Designing a nanobody against a bacterial anti-sigma factor antagonist

The target is a bacterial anti-sigma factor antagonist, possibly one domain of it: MEMTILRRNDRNGVVVAFLKGIVDGESAQMFEKKIIDLIAQEDKFFIINMSETEYITSAGLRSFLVIGKLLRGRRGRIAVSNFNESVGEVFKMMNFDSLFAMYTTEEEALGAICSPGPETTVY

The starting nanobody, numbered sequentially like the target rather than by an antibody scheme: EVQLVESGGGLVQAGGSLRLFCAASGFTVGDYWMAWLRQAPGKRREWVALIDDYDLEVYADSVKDRFTISRDNAKNTVSLQMNSLKPEDTAIYFCARVLDLRYDLWGQGTQVTVSS

A model of the two together, with the target as the first chain:
Amino acid sequence: MEMTILRRNDRNGVVVAFLKGIVDGESAQMFEKKIIDLIAQEDKFFIINMSETEYITSAGLRSFLVIGKLLRGRRGRIAVSNFNESVGEVFKMMNFDSLFAMYTTEEEALGAICSPGPETTVY
Amino acid sequence: EVQLVESGGGLVQAGGSLRLFCAASGFTVGDYWMAWLRQAPGKRREWVALIDDYDLEVYADSVKDRFTISRDNAKNTVSLQMNSLKPEDTAIYFCARVLDLRYDLWGQGTQVTVSS
């Protein structure tokens, strides 16, 4: 798995993480550790762009739960964008589409993530 | 043979509390992600709470701060403490085990009815 981090300074410093490949045991830990380090540096709003993510395992899904719970304690948010059918199906089958804001495109996610509207706030 | 059996459902007035129990046999609850889901009449089954194999607890927004999932490994049970109950919480509540990112084992369910 490859991960690229961009900060959208034009959008209140939202962090966009690109995950390429498979999110599994070892790569899920790397993803989780990197995001936690950014949270420790005061980042609060994250979009995970999964346009190049092939699929996700239970370890990957757990990393989303850990990150979401940590961000909730800091009034932050994590959202998912550009997921393929496989990744989308996993989130739907586990009912995680009710926990994590999911958007077809990164631009939709960027438009919503800092909004104070009705909460789909996650852990 | 693996099995889940729910108990503790019943009729309760709005604002009241109820505790559900899920007893597992044939496997150790501590080795799996375990969840509570519910199905109201005419609605699809919805997720309520999940506890993973490291005691990470996750809740649906509709029950957050009112419900608490917990696990007792010595008794091989998962429980759901439900406080500040609302008529909208009326449903059949199911305990489920997660295997391979799917709910692969279900209990028969226990009815919870919250009267206004």

All structures and binding changes here are computer predictions, not laboratory measurements.

The first variant replaces V with E at position 58, in the binder's CDR2, and is expected to hurt binding greatly. V58 rests against the target's L65, L99 and Y123, whereas the variant cannot be placed on the target with confidence. In this setting, a charge probably sits poorly among those largely nonpolar neighbors. The starting design remains the running best.

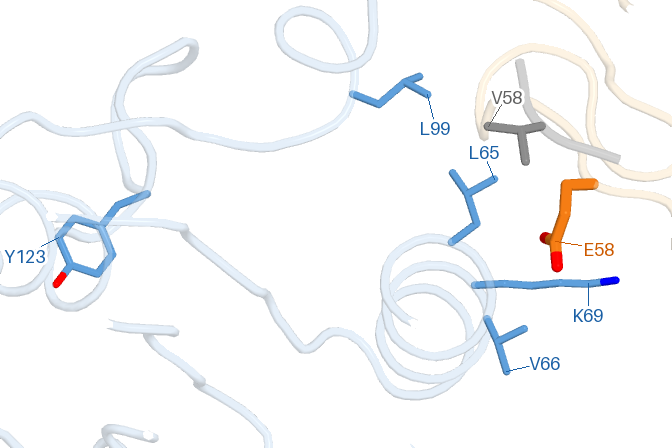
V to E at position 58 near the target's L65, V66, K69, L99 and Y123, with the old side chain gray, the new one orange and target residues blue. In every panel, a dashed line is a polar contact in that particular model; the text follows the consensus of the predictions, so the two can differ.

Combining V to E at position 58 with L to K at position 101, in CDR3, is also expected to hurt greatly. The original L101 lies against the target's T57, S58, L61 and V90, and no reliable complex emerges for the variant. Since the glutamate is very damaging alone, this says little about the lysine.

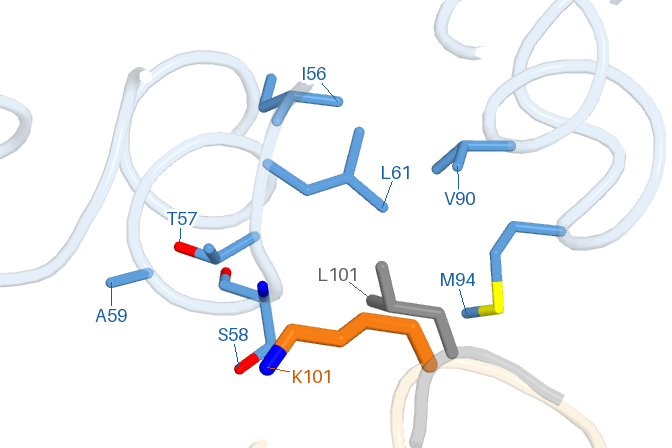
L to K at position 101, overlaid on the earlier design's pose, near the target's T57, S58, L61 and V90.

Y to V at position 59, in CDR2, is expected to make little difference. The binder's Y59 hydrogen-bonds through its backbone to the target's Y123, and V59 bonds to the target's R72 instead. A backbone bond needs no particular side chain, which may explain the tolerance. The replacement is not kept.

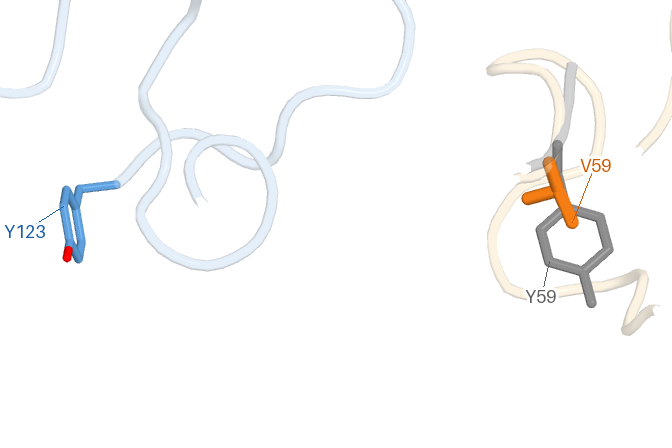
Y to V at position 59, with the target's Y123.

The next variant, L to Y at position 101, is expected to hurt badly. The leucine's fit against the target's T57, S58, L61 and V90 gives way to an uncertain binding arrangement. A broad, rigid ring may be too bulky for this spot.

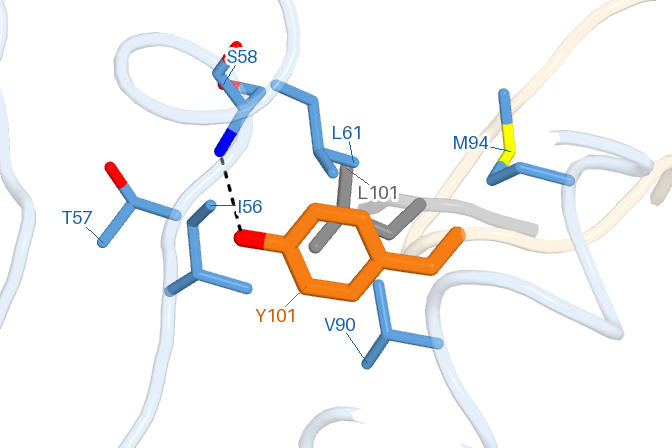
L to Y at position 101, among the target's I56, T57, S58, L61, V90 and M94.

Two replacements, Y to F at position 59 and Y to F at position 103, are together expected to hurt. Y103, in the binder's CDR3, leans on the target's M94 and hydrogen-bonds to its backbone. Phenylalanine lacks the hydroxyl for such a bond, a plausible cause given that position 59 tolerates valine. However, the variant's placement is unreliable and neither replacement is tested alone.

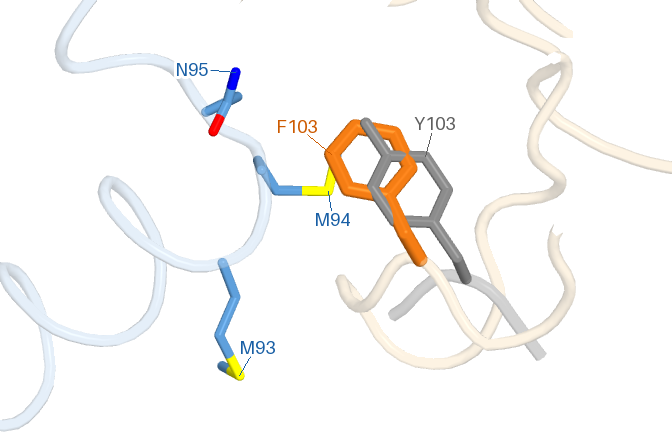
Y to F at position 103, beside the target's M93, M94 and N95.

L to T at position 56, in CDR2, with L to V at position 101 is expected to hurt as well. The binder's L56 covers the target's L65, V66 and K69, while its L101 reaches the target's L61 and V90. Both new side chains are shorter and may fall short of these surfaces, though the model gives no dependable structure to check.

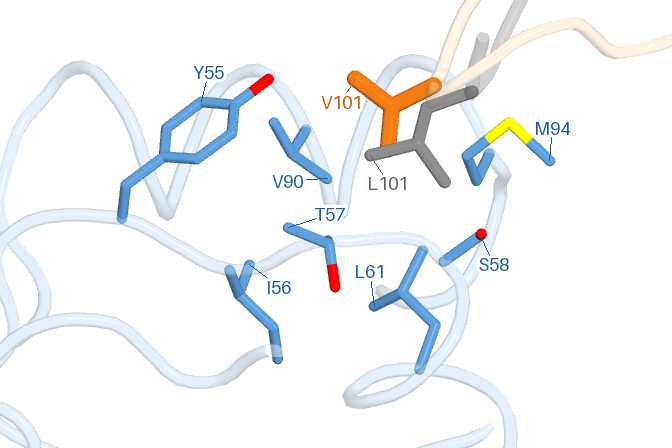
L to V at position 101, near the target's T57, S58, L61 and V90.

With E to P at position 57 and V to L at position 58, both in CDR2, the change is expected to hurt severely. The binder's E57 only grazes the target's K69, while V58 sits against the target's L65, L99 and Y123. The variant finds no convincing placement. Proline may distort the backbone, or leucine may crowd its neighbors. Neither is kept.

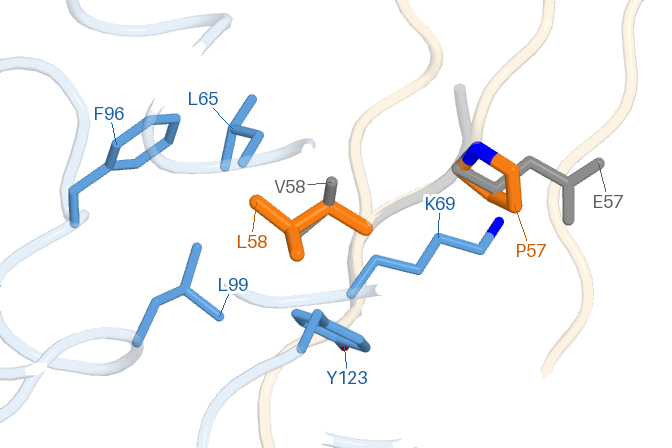
E to P at position 57 and V to L at position 58, overlaid on the earlier design's pose, near the target's L65, K69, L99 and Y123.

G to S at position 30, in CDR1, is expected to leave binding about the same. Neither residue makes lasting contact with the target, so the added hydroxyl has no evident partner there. The starting design is still the running best.

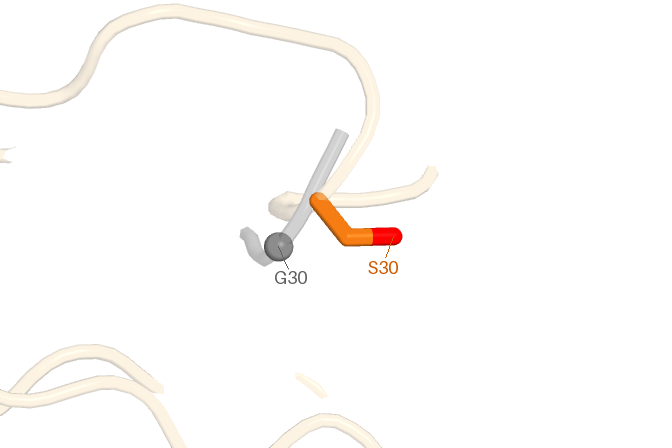
G to S at position 30, with no target residue close enough to draw.

Y to H at position 59 together with L to K at position 99, in CDR3, is expected to help. The backbone hydrogen bond at 59 moves from the target's Y123 to its R72, but valine makes the same switch without benefit. The binder's position 99 has no consistent target contact before or after. The contacts therefore leave the gain unexplained. Both replacements carry forward in the new running best.

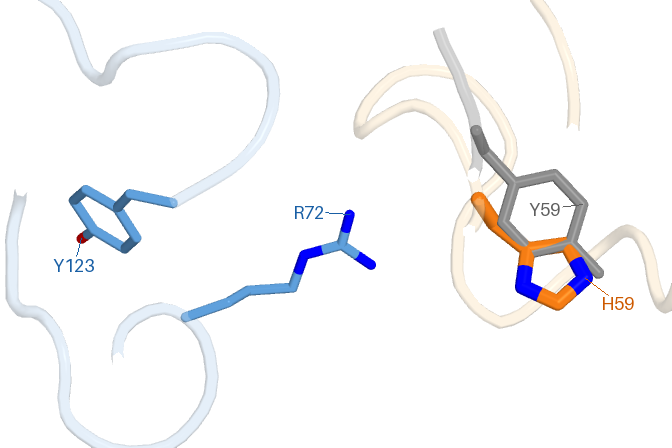
Y to H at position 59, with the target's R72 and Y123.

On that background, L to R at position 56 plus Y to W at position 103 is expected to hurt substantially. The binder's L56 now rests on the target's V66, and Y103 still lies against and bonds to the target's M94. The variant's position on the target is unresolved. Arginine brings charge to a nonpolar contact, and tryptophan trades a hydroxyl for bulk; either could be responsible.

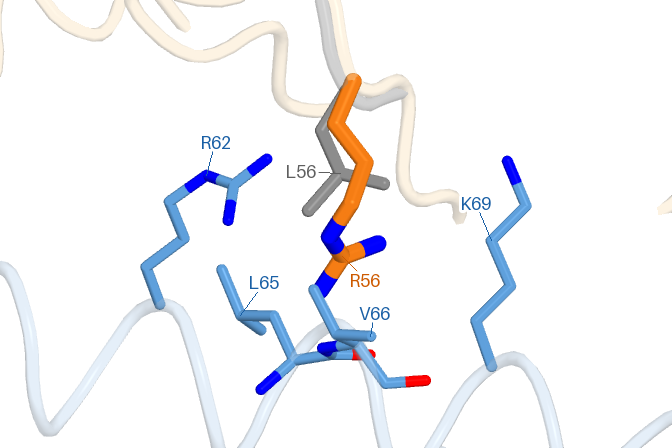
L to R at position 56, overlaid on the earlier design's pose, near the target's R62, L65, V66 and K69.

Replacing W with D at position 33, in CDR1, and R with A at position 102, in CDR3, is expected to hurt greatly. The binder's W33 spans the target's S58, L61, R62, L65 and M94, and its R102 touches the target's M93. No trustworthy complex is predicted afterward. A small, charged aspartate is unlikely to cover the tryptophan's broad, mostly nonpolar footprint, although the alanine may contribute to the loss.

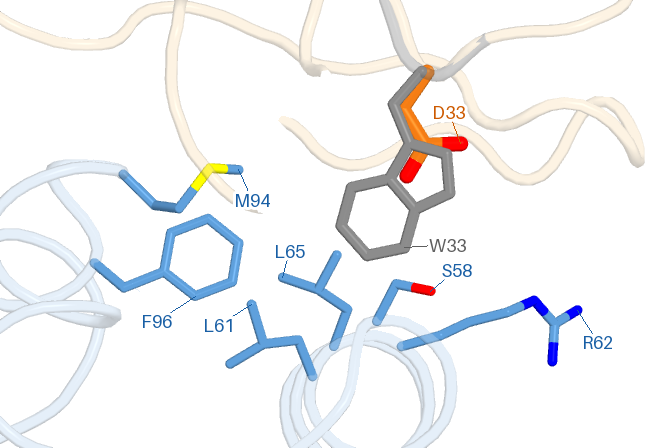
W to D at position 33, overlaid on the earlier design's pose, near the target's S58, L61, R62, L65 and M94.

Y to E at position 54, in CDR2, with H back to Y at position 59 is expected to have little effect. Glutamate, like the tyrosine before it, only brushes the target's R62 and forms no salt bridge. Position 59 keeps its backbone bond to the target's R72, again suggesting that its side chain matters little. The running best stands.

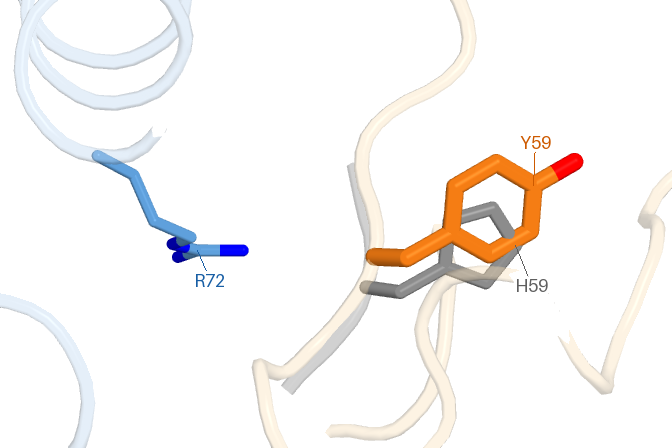
H to Y at position 59, beside the target's R72.

E to W at position 57 with V to I at position 98, in CDR3, is expected to hurt. The backbone hydrogen bond that the binder's E57 now makes to the target's K69 becomes a simple touch from tryptophan. I98 meets the target's M94 as valine does. The binder's framework W47 gains contact with the target's N95, but Y103 loses both its bond to and its packing against the target's M94. The larger isoleucine may nudge Y103 aside, though the two replacements cannot be separated.

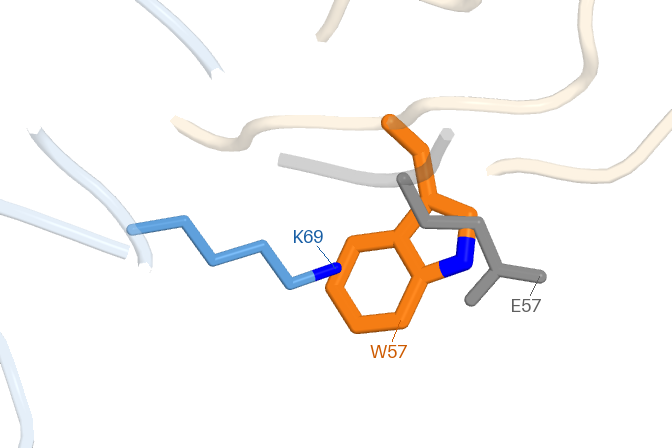
E to W at position 57, beside the target's K69.

A single replacement, Y to R at position 54, is expected to help. Where tyrosine skims the target's R62, arginine lies against it, despite their shared positive charge. Arginines can stack their flat ends, and the binder's nearby D52 may soften the repulsion. Closer contact could explain why arginine offers more than tyrosine or glutamate. This variant becomes the running best.

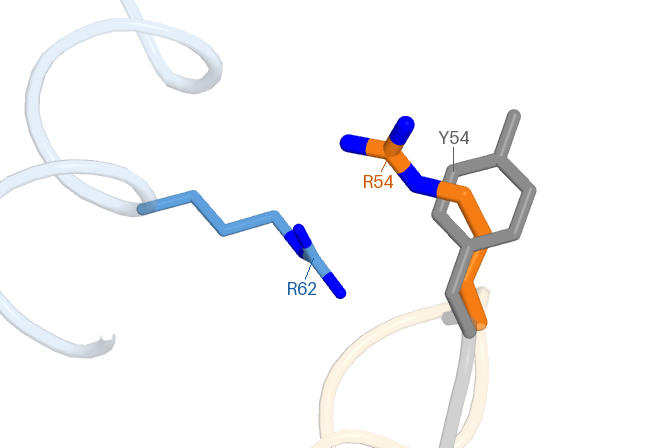
Y to R at position 54, beside the target's R62.

D to A at position 52, in CDR2, with L to K at position 101 is expected to help. A52 gives up the salt bridge to the target's R62 and hardly reaches it, but the binder's D53 takes over, adding a backbone hydrogen bond too. K101 keeps contact with the target's T57, L61 and V90, loses S58, and hydrogen-bonds to the target's Y55 and I56 backbone. Its slender chain seems to stand in for leucine while its amine reaches polar loop atoms. The binder's W47 also gains contact with the target's N95. Neither replacement can be credited alone, and both join the running best.

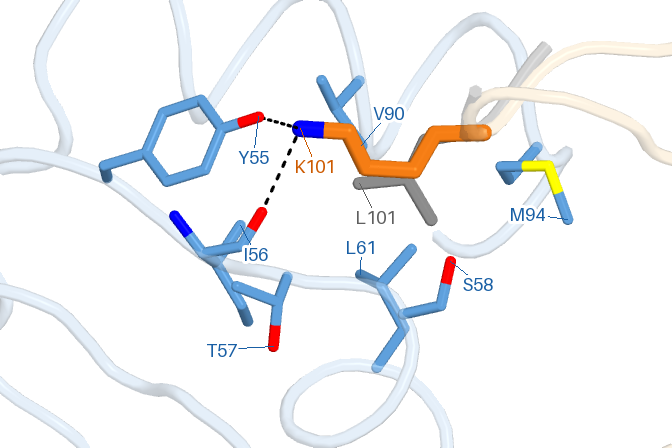
L to K at position 101, among the target's Y55, I56, T57, L61 and V90.

Applied to this running best, V to E at position 58 is expected to change binding little. Valine here touches only the target's L65, whereas glutamate meets the target's L99 and forms a salt bridge with its R72. The binder's W47 gains the target's S98, while its K64 sits near the like-charged R72. An available charge partner may be why glutamate is tolerated here but not in the starting design. Valine stays.

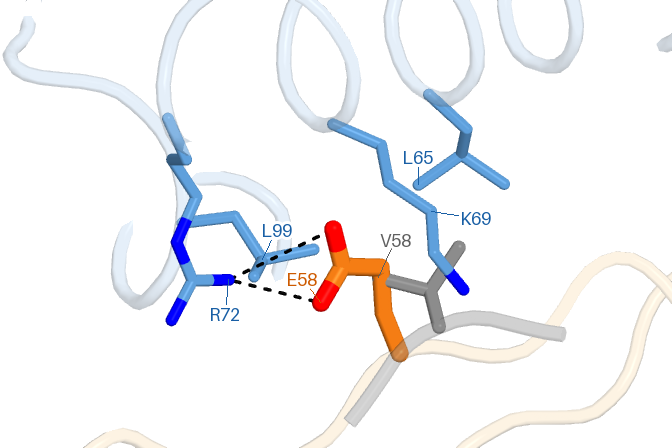
V to E at position 58, near the target's L65, K69, R72 and L99.

D to W at position 53, in CDR2, with R to I at position 102 is expected to hurt sharply. The binder's D53 holds the target's R62 by a salt bridge and a backbone bond, while R102 merely grazes the target's M93 and M94. The model cannot settle on a complex. With D52 already gone, removing the remaining acidic partner of R62 is the likelier cause, though it is not isolated. Neither replacement is kept.

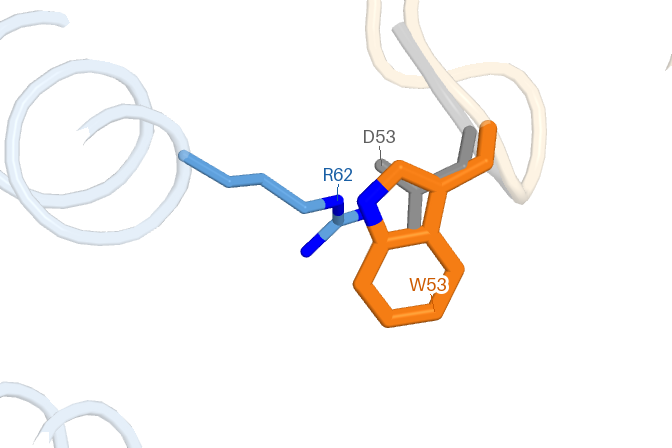
D to W at position 53, overlaid on the earlier design's pose, near the target's R62.

The best design overall carries A52, R54, H59, K99 and K101. It is predicted to bind far better than the start, with moderate confidence in its modelled interface. Its sequence is: EVQLVESGGGLVQAGGSLRLFCAASGFTVGDYWMAWLRQAPGKRREWVALIADRDLEVHADSVKDRFTISRDNAKNTVSLQMNSLKPEDTAIYFCARVKDKRYDLWGQGTQVTVSS

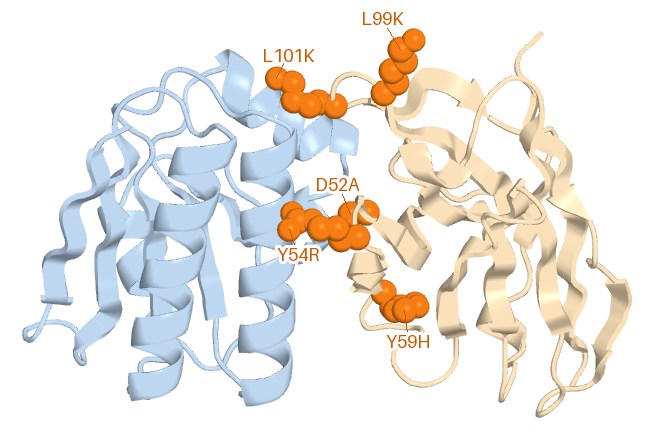
The final complex, with the target pale blue, the binder pale orange and side chains that differ from the start as orange spheres.

The predictions favor a binder that covers the target's helical L61, L65, V66 and M94 with nonpolar side chains: a large aromatic at 33, leucine at 56 and valines at 58 and 98. Tyrosine at 103 lies on the target's M94 and, in the final design, hydrogen-bonds to its N95, while the binder's W47 meets the target's N95 and L99. Position 101 favors a flexible, unbranched or leucine-sized chain, with lysine able to reach the target's Y55 and I56.

Around that core, the predictions favor an aspartate at 52 or 53 to pair with the target's R62, and arginine at 54 alongside it. The binder's 57 and 59 bond through their backbones to the target's K69 and R72, and its framework D61 forms a salt bridge with that arginine. They disfavor a bulky ring at 101 and a charge at 58 without a partner. With less certainty, because the replacements come in pairs, they also disfavor shrinking 33, 56 or 101, charging 56, placing proline at 57, removing the hydroxyl at 103, and leaving the target's R62 without an acidic partner.